# Nanobody design against a viral single-stranded DNA-binding protein

The target is a single-stranded DNA-binding protein from a viral metagenome: MDKRHPIPANFTPRSHVRLSGIVKARGNAEFAPLTRQKVCRVELEVGDLDVNVMACGDLADNLACLLSGSLVRITGPLNILRWETGDGTIHERVGISVEELHVEQQT

The starting nanobody, numbered sequentially along its chain: QVQLVESGGGLVQPGGSLRLSCAASRSDFSGYVFGWYRQAPGKERESVASHLPSGSTLYADSVKGRFTISRDNAKNTVYLQMNSLKPEDTAVYYCTTFDMIFVEQSWGQGTQVTVSS

All structures and binding effects described here are computed predictions, not experimental measurements.

## Round 1

The binder's Val103, in CDR3, rests against the target's Val39 and Arg41. What happens with leucine in place of Val103?

The modelled interface improves, and this variant becomes the reference, the design that later substitutions build on. Leucine keeps both contacts and adds the target's Cys40, so the longer hydrophobic side chain probably covers this strand more fully.

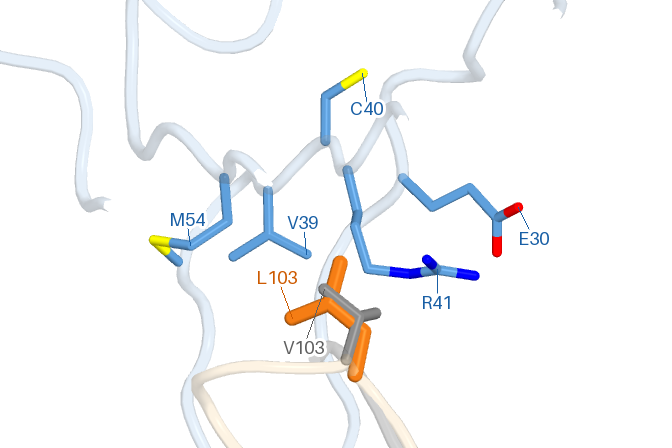
Leucine in place of Val103, with the old side chain gray, the new one orange and target residues, including Val39, Cys40 and Arg41, blue. Each close-up shows one of several predicted models, with close polar atoms joined by dashes; some don't hold up in repeat predictions, and the text doesn't count them.

## Round 2

In CDR2, Leu52 grazes the target's Leu34, while Leu58 lies against its Thr35 and Arg36. How does the binder fare with valine in place of Leu52 and tyrosine in place of Leu58?

It ranks worse, so both leucines stay. Valine only brushes Thr35, and tyrosine finds no lasting contact. Lost packing at position 58 is a plausible cause, though either substitution could contribute.

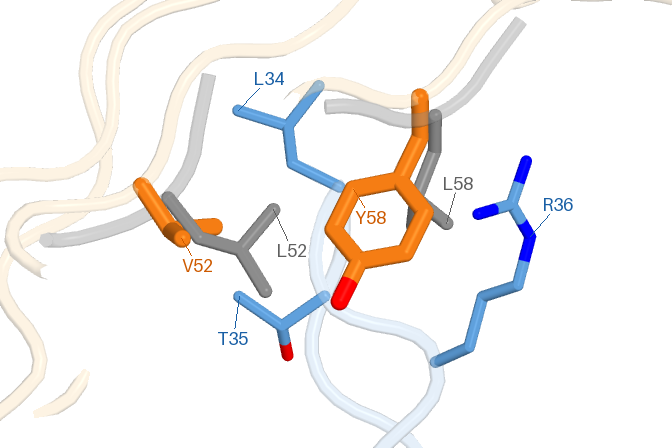
Valine in place of Leu52 and tyrosine in place of Leu58, near the target's Leu34, Thr35 and Arg36.

## Round 3

Phe98 in CDR3 sits against the target's Ala32 and Pro33. What does leucine in place of Phe98 do?

The ranking is essentially unchanged, and the reference stands. Leucine retains only Pro33. Elsewhere, the binder's Met100 picks up the target's Met54, while Leu103 loses Cys40 and Arg41. These changes may offset one another, and the aromatic ring appears dispensable.

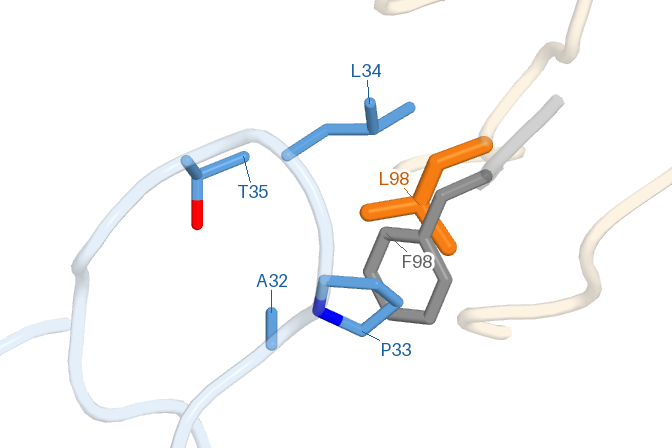
Leucine in place of Phe98, beside target residues Ala32 to Thr35.

## Round 4

Glu104 in CDR3 forms a salt bridge with the target's Arg93. What follows from aspartate in place of Glu104?

The variant is predicted to bind much more weakly and is dropped. The salt bridge survives, and the only loss, between the binder's Gln1 and the target's Trp83, hardly explains so large a fall. Aspartate is one carbon shorter and may have to strain the loop to reach the arginine.

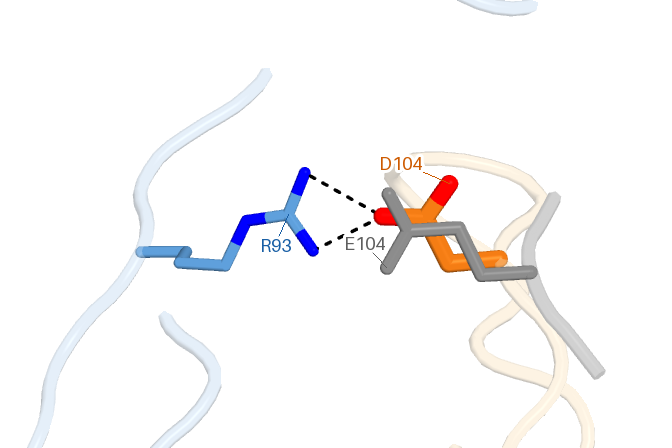
Aspartate in place of Glu104, with the target's Arg93.

## Round 5

Ile101 in CDR3 makes a backbone hydrogen bond to the target's Asn52 and nestles against Asn79, Leu81 and Gly95. The binder's Leu52 just reaches the target's Leu34. What about lysine in place of Ile101, with valine in place of Leu52?

The pair scores far below the reference and is discarded. No reliable binding arrangement emerges. Lysine would bring positive charge to a partly hydrophobic patch near the target's Arg93, a likely problem, although its effect is not separated from valine's.

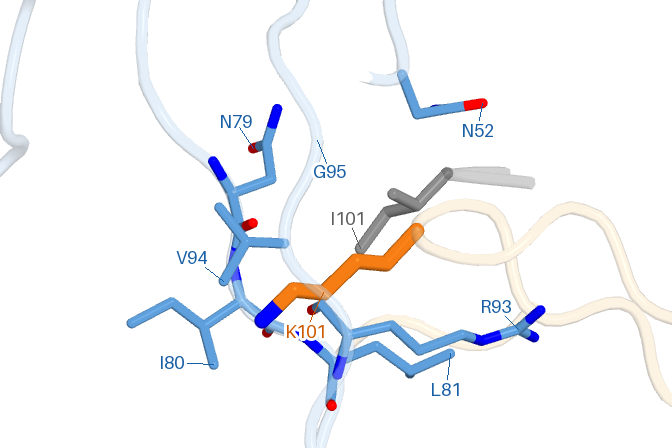
Lysine in place of Ile101, overlaid on the earlier design's pose near the target's Asn52, Asn79, Leu81 and Gly95.

## Round 6

Ser56 in CDR2 has no persistent target contact, and Asp99 in CDR3 touches the target's Leu81. How do arginine in place of Ser56 and threonine in place of Asp99 affect the complex?

The modelled interface deteriorates sharply, and neither is kept. The binder's position becomes too uncertain to assign contacts. Both substitutions make it more positive, which may suit a site bearing several arginines poorly.

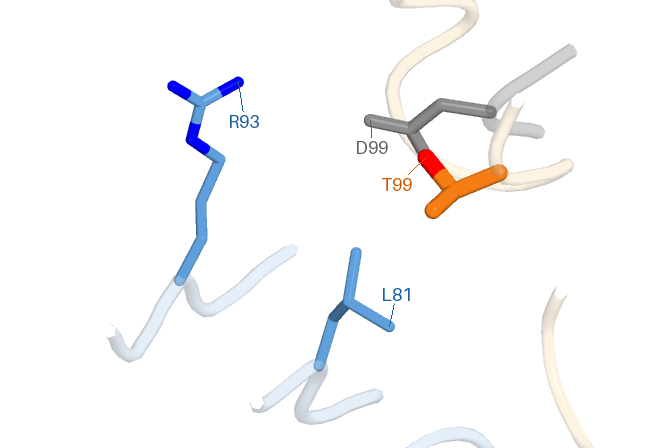
Threonine in place of Asp99, with the target's Leu81 and Arg93.

## Round 7

The binder's Leu52 skims the target's Leu34, and Asp99 leans on its Leu81. What results from tyrosine in place of Leu52 and asparagine in place of Asp99?

This design ranks far worse, leaving the reference unchanged. Tyrosine hydrogen-bonds to the backbone of Leu34, but the binder's Ser50 loses its own bond and packing there. Asparagine scarcely reaches Leu81 and lacks the acid's charge. Displacing Ser50, removing the charge, or both could be responsible.

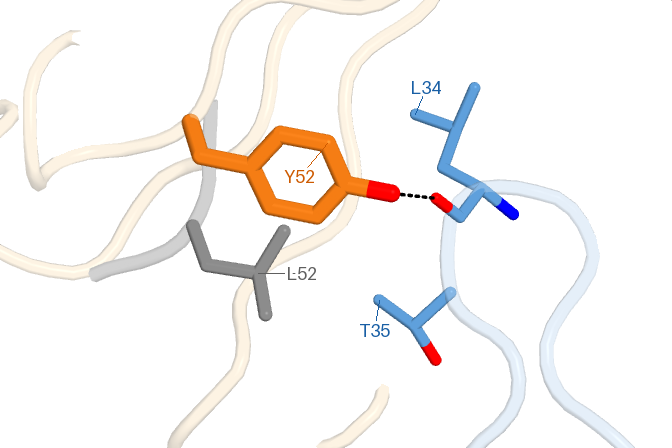
Tyrosine in place of Leu52, next to the target's Leu34 and Thr35.

## Round 8

Phe29 in CDR1 makes no regular contact with the target, while Asp99 meets the target's Leu81. What is the effect of proline in place of Phe29 and glutamate in place of Asp99?

Predicted binding tightens, and both enter the reference. Proline also stays off the target, and glutamate keeps the Leu81 contact. The binder's Ser25 gains a hydrogen bond to the backbone of the target's Glu84, while Tyr32 loses Leu81. Proline may stiffen CDR1 and glutamate may carry its charge closer to Arg93, but the contacts do not settle which matters.

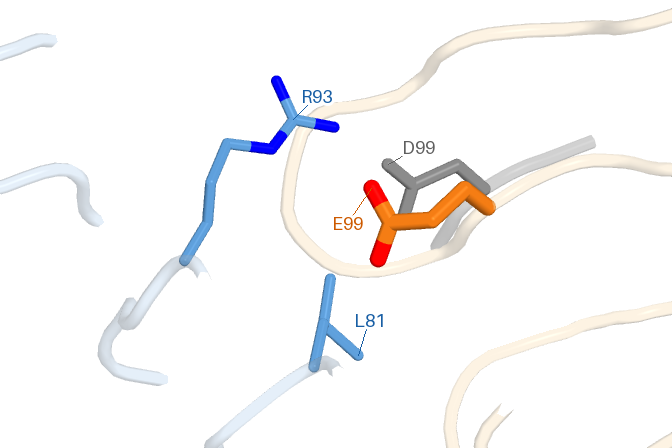
Glutamate in place of Asp99, with the target's Leu81 and Arg93.

## Round 9

In CDR3, Phe98 contacts the target's Ala32 and Pro33, and Gln105 also contacts Pro33. How does the design respond to leucine in place of Phe98 and glutamate in place of Gln105?

It scores above the reference and replaces it. Leucine only grazes Ala32, Leu34 and Thr35, and glutamate has no stable partner. The binder shifts, bringing its framework residues Tyr37 and Ser47 onto Pro33 and returning Tyr32 to Leu81, while a few contacts, including Ser25's hydrogen bond, disappear.

Leucine alone makes little difference in round 3, which points to glutamate or the combination, although the reference has changed since. The new seating may matter more than either side chain's own contacts.

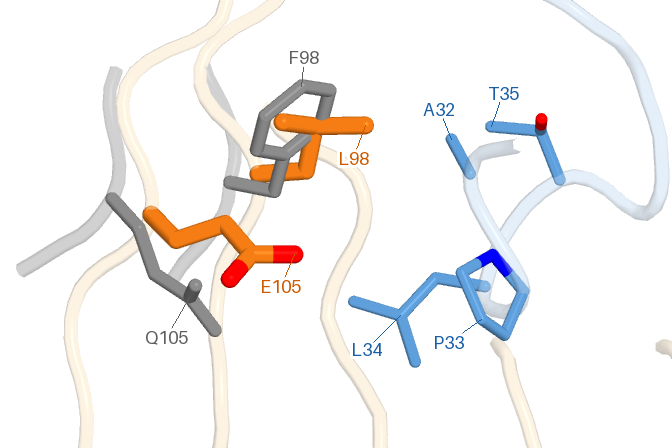
Leucine in place of Phe98 and glutamate in place of Gln105, beside target residues Ala32 to Thr35.

## Round 10

Arg26 in CDR1 lies against the target's Trp83. What happens with tryptophan in place of Arg26?

The variant ranks worse, so arginine stays. The new tryptophan holds no consistent contact, and the likely cost is losing Trp83 with nothing in return.

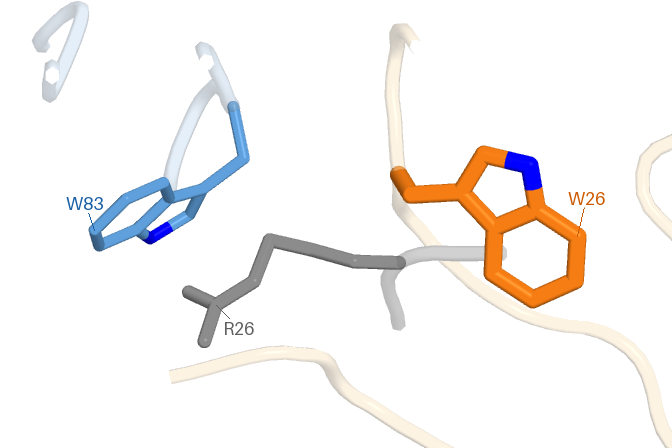
Tryptophan in place of Arg26, with the target's Trp83.

## Round 11

Gly31 in CDR1 barely reaches the target's Leu81. Phe102 in CDR3 sits against the target's Arg41, Asn52 and Arg93, with a backbone hydrogen bond to Arg41. What do isoleucine in place of Gly31 and tyrosine in place of Phe102 bring?

The modelled interface improves, and both are carried forward. Isoleucine packs against Leu81, while tyrosine preserves phenylalanine's contacts. The binder's Ile101 gives up Leu81 and Val94. The new hydrophobic contact from CDR1 could explain the gain, as could a hydroxyl suited to polar neighbours.

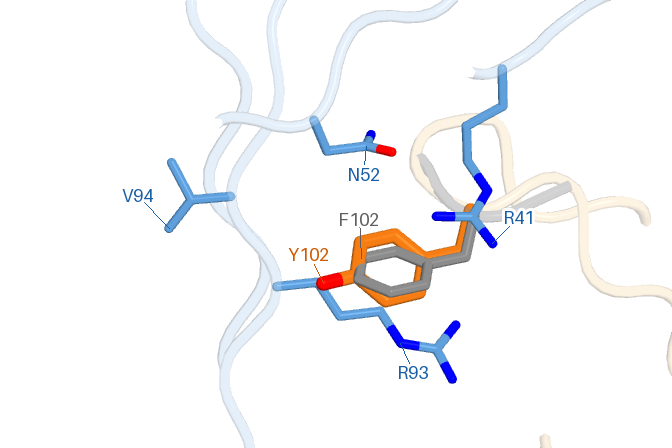
Tyrosine in place of Phe102, among the target's Arg41, Asn52, Arg93 and Val94.

## Round 12

Tyr32 in CDR1 rests on the target's Leu81, while the binder's Glu105 has no settled contact. How do proline in place of Tyr32 and glutamine in place of Glu105 compare?

The design scores far below the reference, and both are rejected. Glutamine regains the target's Pro33, but the binder's Ser47 loses it. Proline makes no lasting contact, Ile31 leaves Leu81, and Arg26 leaves Trp83. Proline probably distorts CDR1, though removing glutamate's charge may also hurt.

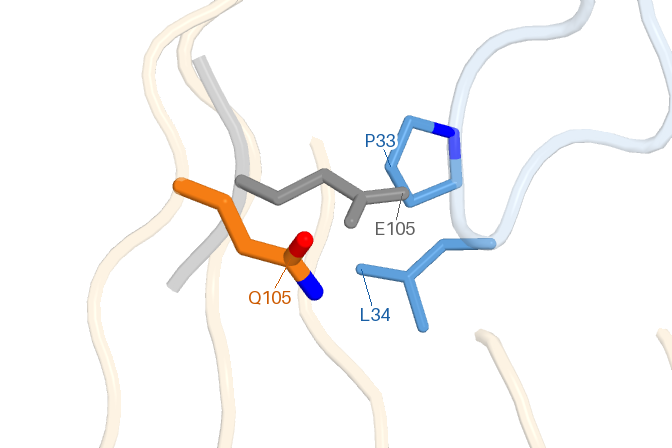
Glutamine in place of Glu105, near the target's Pro33 and Leu34.

## Round 13

The binder's Glu99 now pairs with the target's Arg93 in a salt bridge, besides touching Leu81. Tyr102 contacts Arg41, Asn52 and Arg93. What follows from arginine in place of Glu99 and phenylalanine in place of Tyr102?

Binding is predicted to be much weaker, and the reference holds. Arginine keeps Leu81 but loses the salt bridge. Phenylalanine retains the backbone bond to Arg41 while its packing moves toward Leu81, Val94 and Gly95, and the binder's Ile31 and Tyr32 both lose Leu81. Because earlier references tolerate phenylalanine, repulsion between the new arginine and Arg93 is the likelier cause.

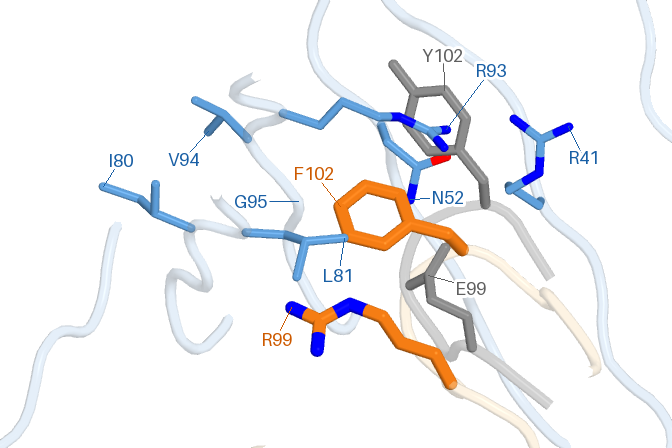
Arginine in place of Glu99 and phenylalanine in place of Tyr102, around the target's Arg41, Asn52, Leu81 and Arg93.

## Round 14

Val33 in CDR1 touches the target's Leu34. The binder's Ile101 lies against Asn79 and Arg93, its backbone bonded to Asn52. What about tyrosine in place of Val33 and valine in place of Ile101?

The pair ranks far worse and is set aside. There is no dependable model of the complex to inspect. Tyrosine may crowd Leu34, or valine may leave a gap beneath CDR3.

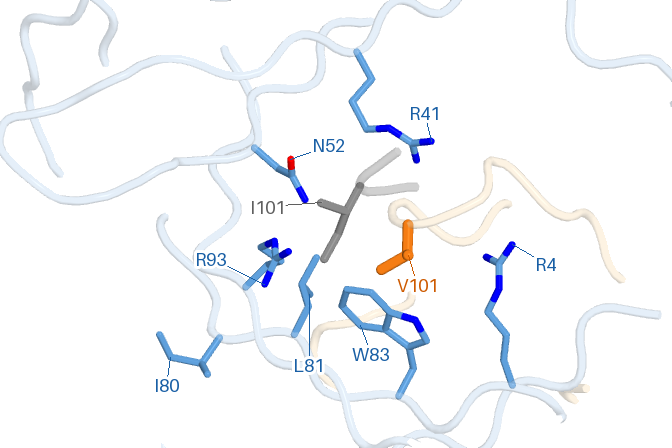
Valine in place of Ile101, near the target's Asn52, Leu81 and Arg93.

## Round 15

The binder's Arg26 still lies against the target's Trp83. What does tyrosine in place of Arg26 do?

It scores about level with the reference, which keeps arginine. Tyrosine trades Trp83 for contact with the target's Leu81 and a hydrogen bond to the backbone of Arg82. Unlike tryptophan, it finds replacement partners, which probably compensate.

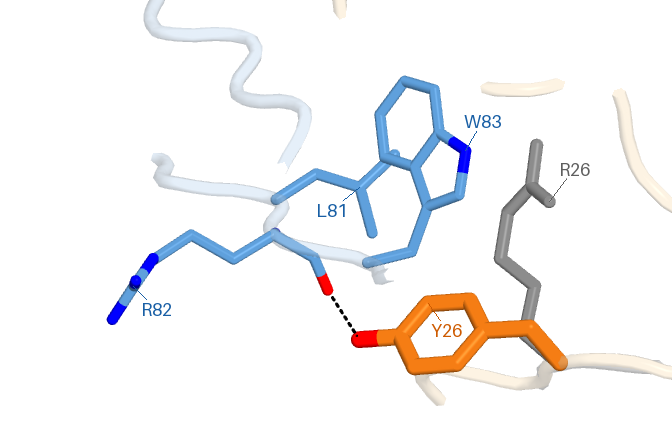
Tyrosine in place of Arg26, beside the target's Leu81, Arg82 and Trp83.

## Round 16

The binder's Leu52 lightly touches the target's Leu34, and Leu98 brushes Ala32, Leu34 and Thr35. How does it fare with phenylalanine in place of Leu52 and isoleucine in place of Leu98?

The modelled interface deteriorates markedly, and neither is adopted. Phenylalanine settles on Thr35 and isoleucine on Leu34, but the binder's Leu58 and Val33 lose those same partners, respectively. The newcomers seem to displace better-placed neighbours.

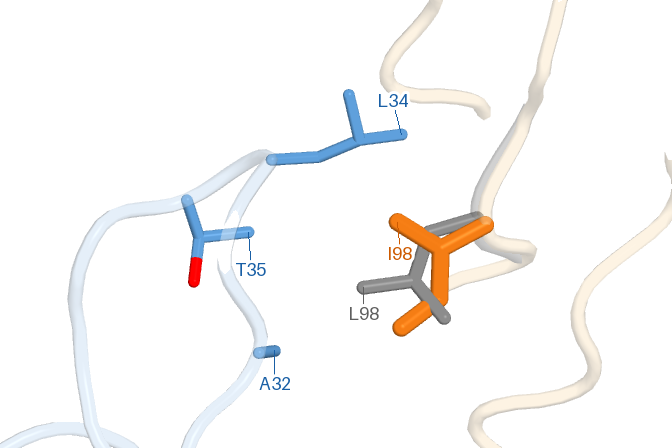
Isoleucine in place of Leu98, with the target's Ala32, Leu34 and Thr35.

## The final design

The best design, from round 11, ranks far better than the start and has a confidently predicted interface. It carries Pro29, Ile31, Leu98, Glu99, Tyr102, Leu103 and Glu105.

Its sequence is: QVQLVESGGGLVQPGGSLRLSCAASRSDPSIYVFGWYRQAPGKERESVASHLPSGSTLYADSVKGRFTISRDNAKNTVYLQMNSLKPEDTAVYYCTTLEMIYLEESWGQGTQVTVSS

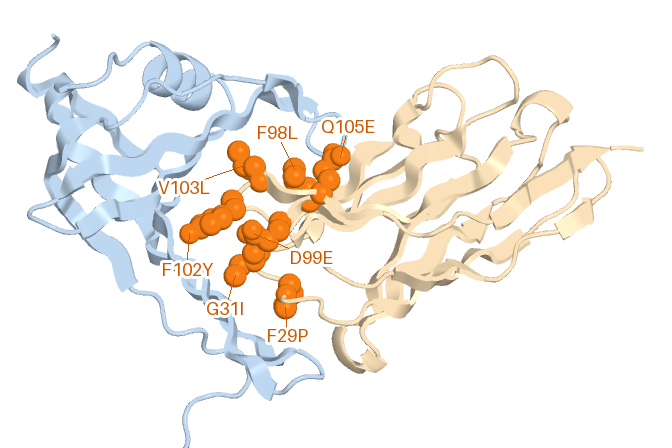
The final complex, with the target pale blue, the binder pale orange and side chains that differ from the start as orange spheres.

## What the predictions favor

Against the target's strands, the predictions favor a hydrophobic CDR3 stretch flanked by acids. Met100 covers the target's Thr35 and Met54, Ile101 and aromatic Tyr102 make backbone bonds to Asn52 and Arg41, and leucine outranks valine at 103. Glutamates at 99 and 104 pair with the target's Arg93.

In CDR1, Ile31 and Tyr32 supply hydrophobic cover for the target's Leu81, while position 26 accepts arginine or tyrosine. The target's Pro33–Thr35 loop is held by the binder's Val33, Tyr37, Ser47, Ser50 and Leu58, and seems to prefer modest side chains nearby, such as leucine at 52 and 98.

The predictions argue against aspartate at 104 and tryptophan at 26, each tested alone. Paired substitutions also suggest avoiding the loss of negative charge at 99, proline at 32, replacement of Ile101, and bulky rings that crowd the target's Leu34 and Thr35.